Tuning a nanobody against phosphoribosylformylglycinamidine cyclo-ligase

The surface this nanobody covers is a patchwork of helices and loops, where charged and polar side chains sit among alanines, a tyrosine and a proline. It belongs to phosphoribosylformylglycinamidine cyclo-ligase, a purine biosynthesis enzyme, here from the Terrabacteria group.

Target sequence: MSRYEEAGVNIEAGYELVNRIKEAVNSTHRQGMMTGIGSFGGMFDLGELKFRHPILISGTDGVGTKLLIAQQMNRHYTIGIDVVAMCVNDVLAQGAEPLYFLDYIATGHNDPAKMAQIVEGVATGCQQANAALVGGETAEMPDMYSEDEYDLAGTVTGVVEKDALLTSANPEAGDILVGLPSSGLHSNGFSLVRQILFKDHQIQLNDQPEILGGETVGTTLLTPTKIYVQAVLPLLKDHLKPYYRWRSPRKCSTNDW

Starting nanobody: ELQLVESGGGLVQAGGSLTVSCAASGDISSLLSMGWSRQAPGKERELVAEIFLGGSTNYADTVKGRFTISRDNAKNTLYLQMNSLKPEDTAMYYCAANPKDSYPLKEHWGQGTQVTVSG

Predicted structure:
């Protein structure tokens, strides 16, 4: 294949991906999202929200080695929810309402169908977090990644009024601990999970151990990380100032540090 | 509880075509995904095709270009159009669905429809 043909295929793959994800991106619409505009760098109209003294809080995170399970199973949707959860739960812990999200995919080969699957999962996570998916990047790097490999990260920006920021100084003796259940292992510690299950115990992704009630190991491991925005944000807006710490795989609580 | 009923299986000559259907007892428009898996005697069940909430699809390499998954949300029905069928496509074909709020993920399965491809 000539260098010209390879470059041409990469350009067309990028256009194909944009076409495939357009509806999913539009489904994340919220107040502040700039409708009908092809945006550069992901624009958001903060002025629509009428904050008095806004503090912006951004977080960047990735899914990690849980991605290897998705790649082995050829199932790439739920890890899109994972990357959003990893980002938004962190800014929520500081009292911020998520506003908008940008994804980043690095891959050895831009397969528009696979990449669209990932971005549609990101859009689902954004809907759960009431965050606008305002842009992103899919970078094809065949010299760094094999054809079937990818990495997935994202960046969220949230907002909080200055007088509503949560700090470690807020908790007091006598406060009540409230735990929120996790959905399982979430997206942390998968290097150890993979070592124990696949190398130490030689478990296969298609195994259906009795303890999983007939589900395969692979499907269970792909359970998306829980997004806590809708459960927690109303408490912040009612002027209750919980001290929130998110940790996976354990329960989240206001004093569980 | 969501129930899934497959239909449209049968005997077909190699090189022929067949459409299998999966009727759902409830609204499919909000499911994370629906898909088809198949199991031949003595073999493990394998994913054949999957369609996701946003409309993207995924296919096993062995069926790519020959099979097409689609859904009709108004009829709560999933389809698999199978073209250029081969004897190795002979299997029980199962419909599966993944609900949005299942923690942990728990797939709902139908009872299957038999597809037999004669050489």
């Amino acid at each position: 294949m000539s260098r010209y043909e390879e470059a041409g295929v990469n350009i067309e793959a990028g256009y194909e991906l944009v076409n495939r994800i357009k509806e999913a991106v539009n489904s994340t619409h919220r107040q502040g999202m700039m409708t009908g505009i092809g945006s550069f760098g992901g624009m958001f109209d903060l002025g629509e929200l009428k904050f008095r003294h806004p503090i912006l809080i951004s977080g960047t995170d990735g899914v990690g080695t849980k991605l290897l399970i998705a790649q082995q199973m050829n199932r790439h949707y739920t890890i899109g929810i994972d990357v959003v959860a990893m980002c938004v739960n962190d800014v929520l812990a500081q009292g911020a309402e998520p506003l908008y999200f940008l994804d980043y995919i690095a891959t050895g080969h831009n397969d528009p169908a696979k990449m669209a699957q990932i971005v549609e999962g990101v859009a689902t996570g954004c809907q759960q977090a009431n965050a606008a998916l305002v842009g992103g990047e899919t970078a094809e790097m065949p010299d760094m990644y094999s054809e079937d490999e990818y990495d997935l990260a994202g960046t969220v920006t949230g907002v909080v009024e200055k007088d509503a920021l949560l700090t470690s100084a807020n908790p007091e003796a006598g406060d009540i601990l409230v735990g929120l259940p996790s959905s399982g292992l979430h997206s942390n510690g998968f290097s150890l999970v993979r070592q124990i299950l696949f190398k130490d115990h030689q478990i296969q992704l298609n195994d259906q151990p009795e303890i999983l009630g007939g589900e395969t190991v692979g499907t269970t491991l792909l359970t998306p990380t829980k997004i806590y925005v809708q459960a927690v944000l109303p408490l912040l807006k009612d002027h209750l100032k919980p001290y929130y710490r998110w940790r996976s795989p354990r329960k989240c609580s206001t004093n569980d540090w | 509880e969501l129930q899934l009923v497959e239909s449209g299986g049968g005997l077909v000559q190699a090189g022929g075509s067949l459409t299998v259907s999966c009727a759902a007892s409830g609204d499919i428009s909000s499911l994370l995904s629906m898909g088809w898996s198949r199991q031949a005697p003595g073999k493990e069940r394998e994913l054949v095709a999957e369609i996701f909430l946003g409309g993207s699809t995924n296919y096993a390499d062995t069926v790519k270009g020959r099979f097409t998954i689609s859904r009709d949300n108004a009829k709560n029905t999933l389809y698999l159009q199978m073209n250029s069928l081969k004897p190795e496509d002979t299997a029980m074909y199962y419909c599966a669905a993944n609900p949005k709020d299942s923690y942990p993920l728990k797939e709902h399965w139908g009872q299957g429809t038999q597809v037999t491809v004669s050489g």

All structures and outcomes here are computed predictions, unverified by experiment. Residues are numbered sequentially along each chain, without an antibody numbering scheme. Each step makes a replacement in the parent sequence, the best nanobody so far.

Step 1. Problem: Does Phe52Tyr improve binding to the target? Solution: No, it is predicted to be roughly neutral. In the nanobody's CDR2 loop, either ring rests against the target's Tyr77 and Gln117. Tyrosine adds a hydrogen bond to Gln117, which may only repay the cost of taking its hydroxyl out of water. Phe52 stays.

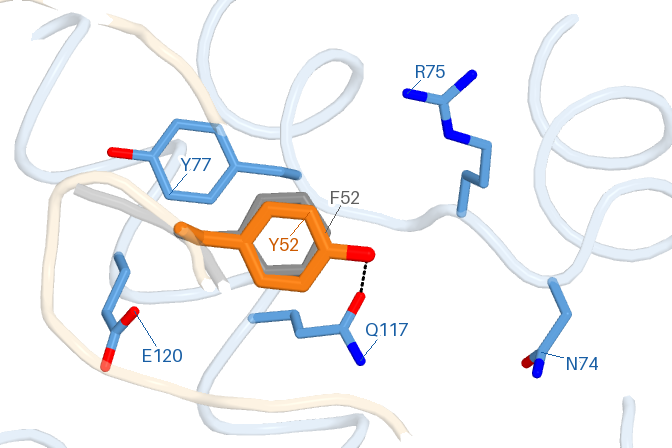
Phe52Tyr, with the old side chain gray, the new one orange, and target residues including Tyr77 and Gln117 blue. Here and below, any dashes link polar atoms that lie close in one sampled model; only those that persist from model to model count as bonds in the text.

Step 2. Problem: Is Leu105Phe harmful or helpful to the complex? Solution: Very harmful, the model predicts, so leucine stays. In CDR3, Leu105 nestles among the target's Thr219, Leu222, Thr223 and Pro224, with a backbone hydrogen bond to Thr223. The variant cannot be placed reliably, perhaps because a rigid ring does not fit there.

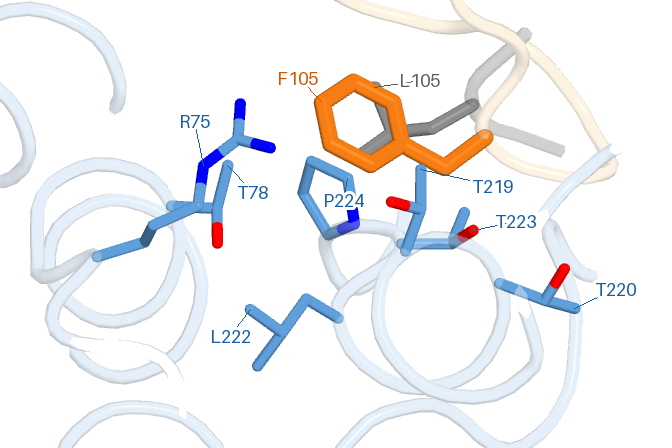
Leu105Phe beside target residues Thr219, Leu222, Thr223 and Pro224.

Step 3. Problem: Would you expect Leu53Lys to destabilise the complex? Solution: Yes, it is likely much less stable, and the replacement is dropped. Leu53 in CDR2 only grazes the target's Tyr77 and Thr124, yet lysine leaves the binding position uncertain. Such light contacts explain little, though partly burying a charge could be costly.

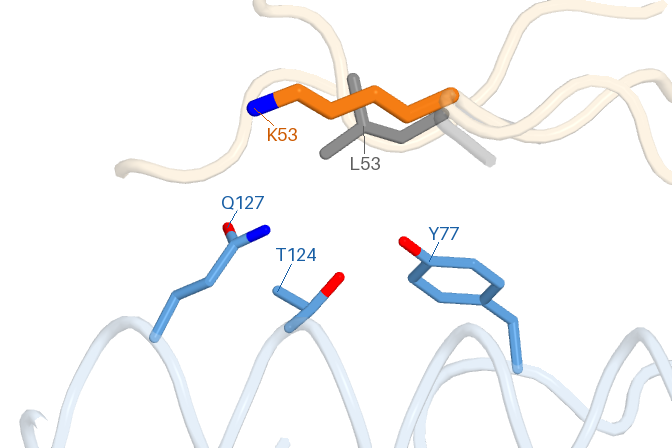
Leu53Lys laid onto the earlier pose, with target residues Tyr77, Thr124 and Gln127.

Step 4. Problem: Is the effect of Tyr59Asn on affinity positive, negative, or null? Solution: About null, by prediction. Tyr59 in CDR2 merely brushes the target's Asn74, and asparagine makes no lasting contact, so little seems to be at stake. The parent sequence stands.

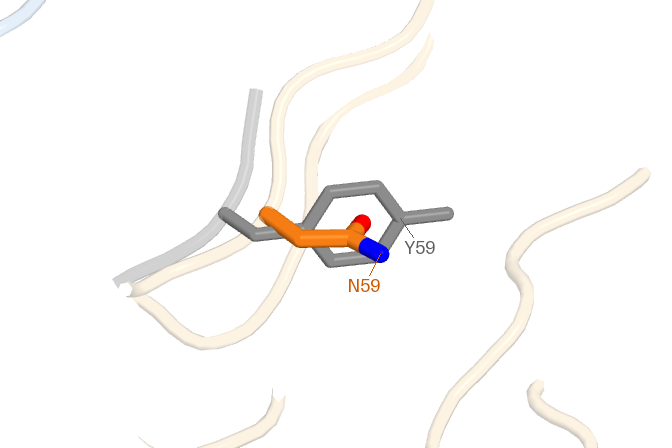
Tyr59Asn, with no target residue close enough to draw.

Step 5. Problem: Does Gly54Leu improve binding to the target? Solution: Yes, predicted binding improves. Glycine, lacking a side chain, hardly meets the target's Tyr77 and Glu120. Leucine reaches from CDR2 to the target's helical Ala24, Ser27 and Glu120, and binder Ser56 also settles against Glu120. Filling vacant space with a nonpolar group probably explains the gain. Leu54 is carried forward.

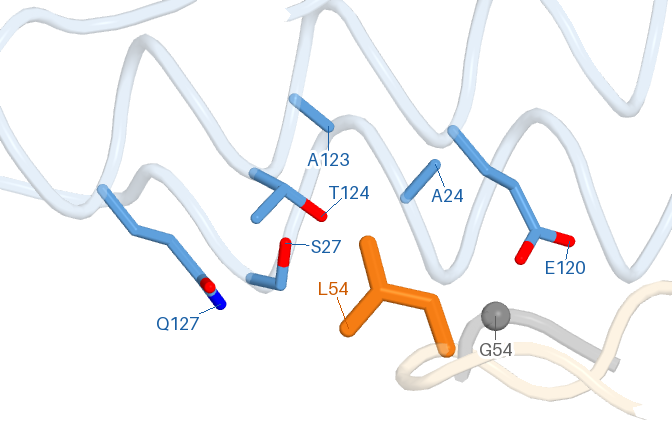
Gly54Leu beside target residues Ala24, Ser27 and Glu120.

Step 6. Problem: Is Glu107Thr harmful or helpful to the complex? Solution: Helpful, in the model. Glu107 in CDR3 forms a salt bridge with the target's Arg75 but sits near its negative Glu215. Threonine gives up the bridge, keeps the backbone hydrogen bond to Glu215 and adds one from its side chain. Binder Lys106 also gains a hydrogen bond to the backbone of target Gly213. Relief of repulsion plausibly contributes, and Thr107 joins the parent sequence.

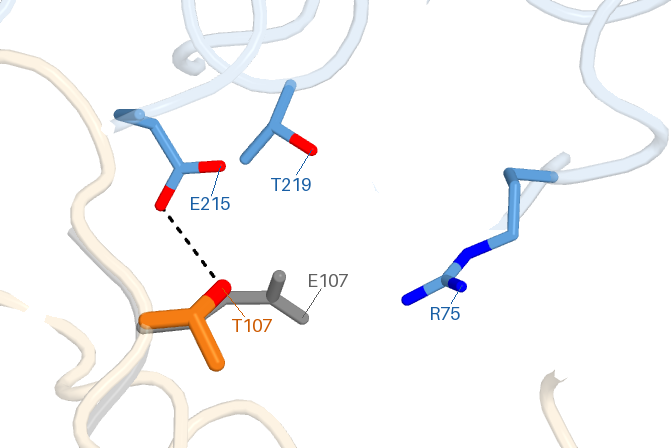
Glu107Thr with target residues Arg75, Glu215 and Thr219.

Step 7. Problem: Would you expect Leu53Val to destabilise the complex? Solution: No, stability likely stays the same. Leu53 now leans on the target's Thr124, whereas valine leans on Tyr77. One nonpolar contact apparently substitutes for another, and Leu53 remains.

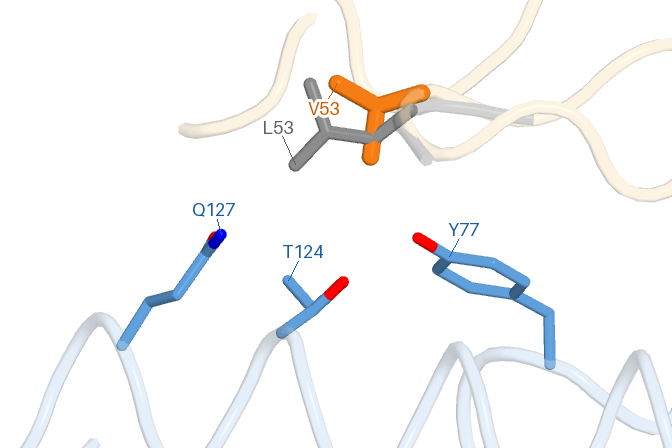
Leu53Val with target residues Tyr77, Thr124 and Gln127.

Step 8. Problem: Is the effect of Phe52Trp on affinity positive, negative, or null? Solution: The predicted effect is strongly positive. Tryptophan keeps the contacts with target Tyr77 and Gln117 and extends to Arg75 and Thr78. Nearby in the binder, Leu54 gains a backbone hydrogen bond to Tyr77, and Ser56 meets Gln117. The broader ring seems to seat CDR2 more fully. Trp52 is carried forward.

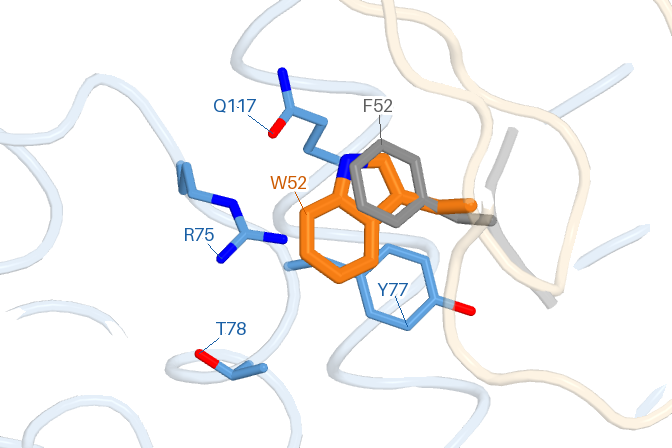
Phe52Trp among target residues Arg75, Tyr77, Thr78 and Gln117.

Step 9. Problem: Does Ser56Lys improve binding to the target? Solution: No, it makes predicted binding far worse. Ser56 in CDR2 lies against the target's Ala116 and Gln117 and hydrogen-bonds to Glu120 through both backbone and side chain. With lysine, no dependable arrangement emerges. Its charge might suit Glu120, but the space is probably too tight. Serine stays.

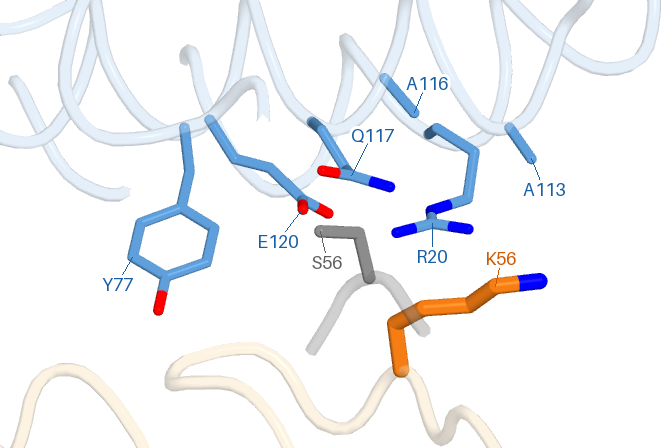
Ser56Lys near target residues Arg20, Ala116, Gln117 and Glu120.

Step 10. Problem: Is Tyr103Ile harmful or helpful to the complex? Solution: Harmful, by prediction, so tyrosine remains. Tyr103 in CDR3 rests on the target's Ser183. Isoleucine touches Pro181 instead, and binder Pro104 loses contact with target Thr223, suggesting that the ring helps position the loop.

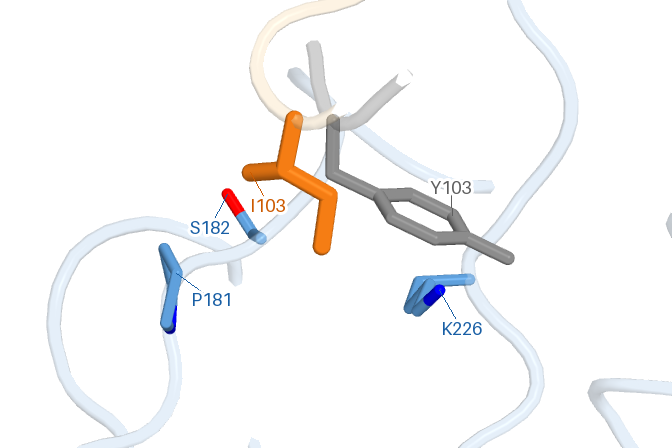
Tyr103Ile, with the old binder laid onto the new pose, near target residues Pro181, Ser182 and Lys226.

Step 11. Problem: Would you expect Leu105Arg to destabilise the complex? Solution: Yes, it is likely destabilised. Arginine finds no stable partner, forfeiting leucine's packing on target Thr219, Thr223 and Pro224 and its backbone hydrogen bond. Binder Leu32 and Trp52 lose contacts too, while new ones, including framework contacts with target Gln208, apparently fail to compensate. The site seems to prefer a compact nonpolar group, and Leu105 stays.

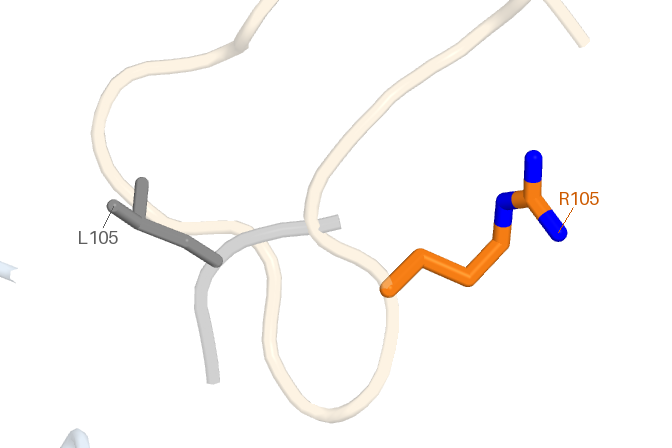
Leu105Arg, with the old binder laid onto the new pose and no target residue close enough to draw.

Step 12. Problem: Is the effect of Thr107Arg on affinity positive, negative, or null? Solution: Roughly null, as modelled. Arginine trades threonine's hydrogen bonds to target Glu215 for a salt bridge, but approaches the target's positive Arg75. Among other shifts, the framework gains contacts with target Gln208 while binder Trp52 loses some packing. Gains and losses may cancel, and Thr107 remains.

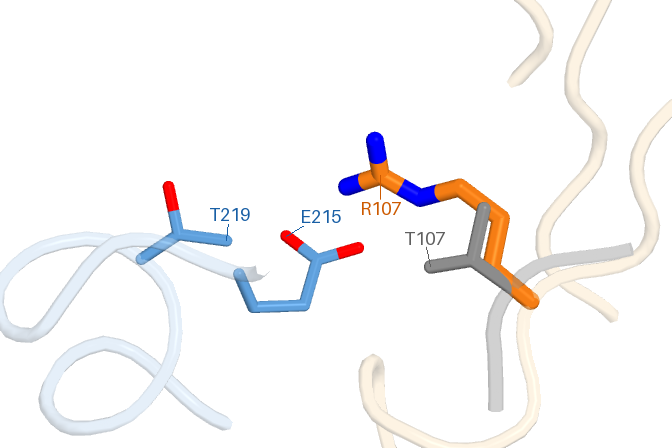
Thr107Arg, with the old binder laid onto the new pose, near target residues Glu215 and Thr219.

Step 13. Problem: Does Pro104Leu improve binding to the target? Solution: No, binding is expected to weaken. Pro104 in CDR3 sits against the target's Thr223, whereas leucine holds no consistent contact. The nanobody shifts, gaining contacts with target Gln208 but losing some at its own Leu32 and Trp52. Proline's rigidity may shape the loop, and it is retained.

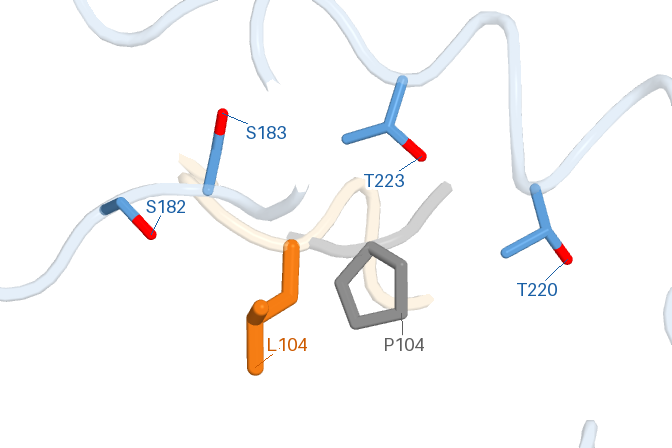
Pro104Leu near target residues Ser183, Thr220 and Thr223.

Step 14. Problem: Is Thr107Tyr harmful or helpful to the complex? Solution: It is predicted to be harmful. Tyrosine keeps the backbone hydrogen bond to target Glu215, but its side chain bonds to Arg75 instead. Despite some gains elsewhere, binder Trp52 loses contact with target Arg75 and Gln117. The ring may disturb that neighbouring packing, though arginine loses the same contacts without penalty. Threonine stays.

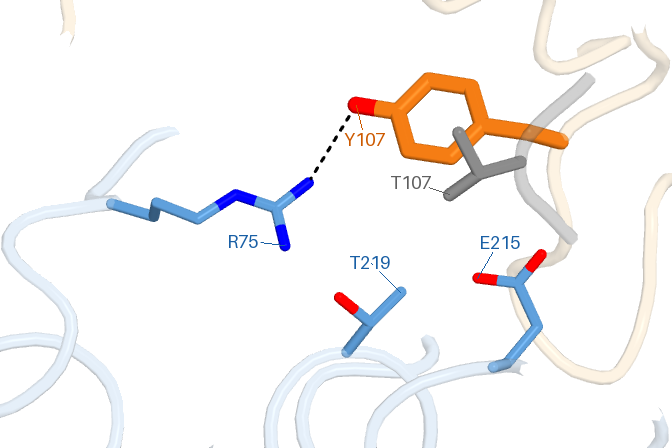
Thr107Tyr with target residues Arg75, Glu215 and Thr219.

Step 15. Problem: Would you expect Leu54Val to destabilise the complex? Solution: Yes, likely by a large margin. Valine still touches the target's Glu120 but loses Ala24 and the backbone hydrogen bond to Tyr77. Binder Gly55 and Ser56 shed contacts as well. Leucine's extra reach appears to matter, and it is kept.

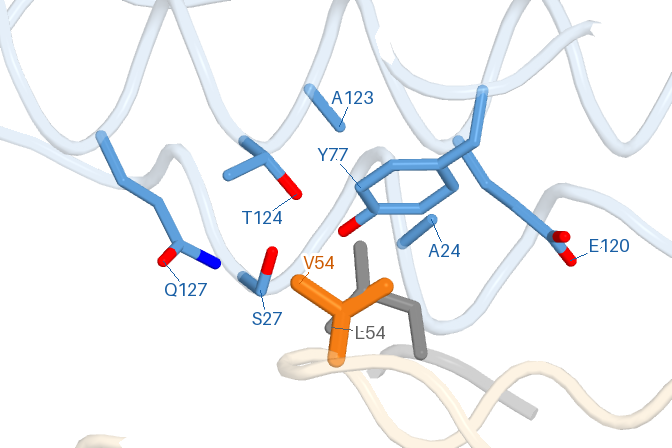
Leu54Val with target residues Ala24, Tyr77 and Glu120.

Step 16. Problem: Is the effect of Trp52Leu on affinity positive, negative, or null? Solution: Strongly negative, in the prediction. Leucine touches the target's Tyr77, Gln117 and Glu120 but gives up Arg75 and Thr78, and binder Glu50 loses its salt bridge with Arg75. New CDR2 backbone hydrogen bonds to Glu120 apparently cannot replace the broad ring. Trp52 stays.

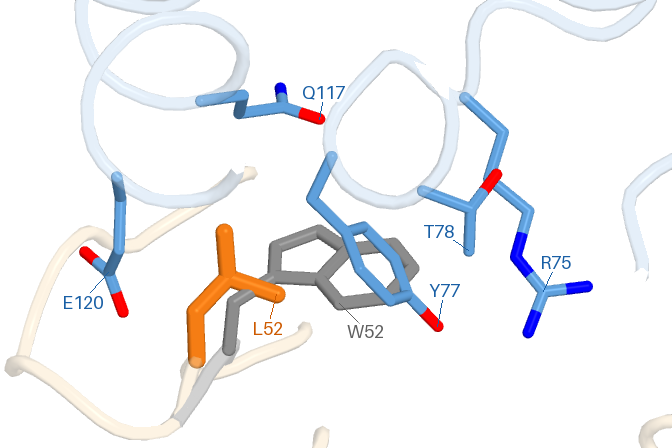
Trp52Leu among target residues Arg75, Tyr77, Thr78, Gln117 and Glu120.

The best design of the series is Phe52Trp/Gly54Leu/Glu107Thr, predicted to bind far better than the start, with a confidently modelled interface.

Final sequence: ELQLVESGGGLVQAGGSLTVSCAASGDISSLLSMGWSRQAPGKERELVAEIWLLGSTNYADTVKGRFTISRDNAKNTLYLQMNSLKPEDTAMYYCAANPKDSYPLKTHWGQGTQVTVSG

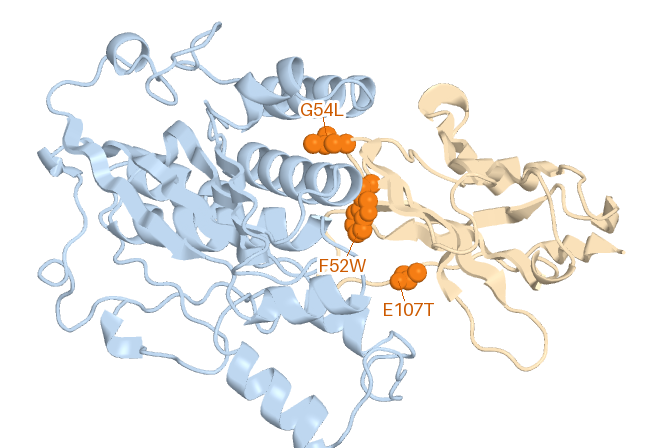
The final complex, with the target pale blue, the binder pale orange and the Phe52Trp/Gly54Leu/Glu107Thr side chains as orange spheres.

So what does this target want? In CDR2, the predictions favor a broad tryptophan at 52 across the target's Arg75, Tyr77, Thr78 and Gln117, a leucine at 54 long enough to reach Ala24, and a small serine at 56 bonding to Glu120. In CDR3, they favor aromatic Tyr103, rigid Pro104 and nonpolar Leu105 along the target's Ser183 and Thr223. At binder position 107, threonine or arginine suits the target's Glu215.

Elsewhere in the binder, valine at 53 and asparagine at 59 appear tolerable. The predictions argue against lysine at 53 or 56, smaller side chains at 52 or 54, isoleucine at 103, leucine at 104, phenylalanine or arginine at 105, and glutamate or tyrosine at 107.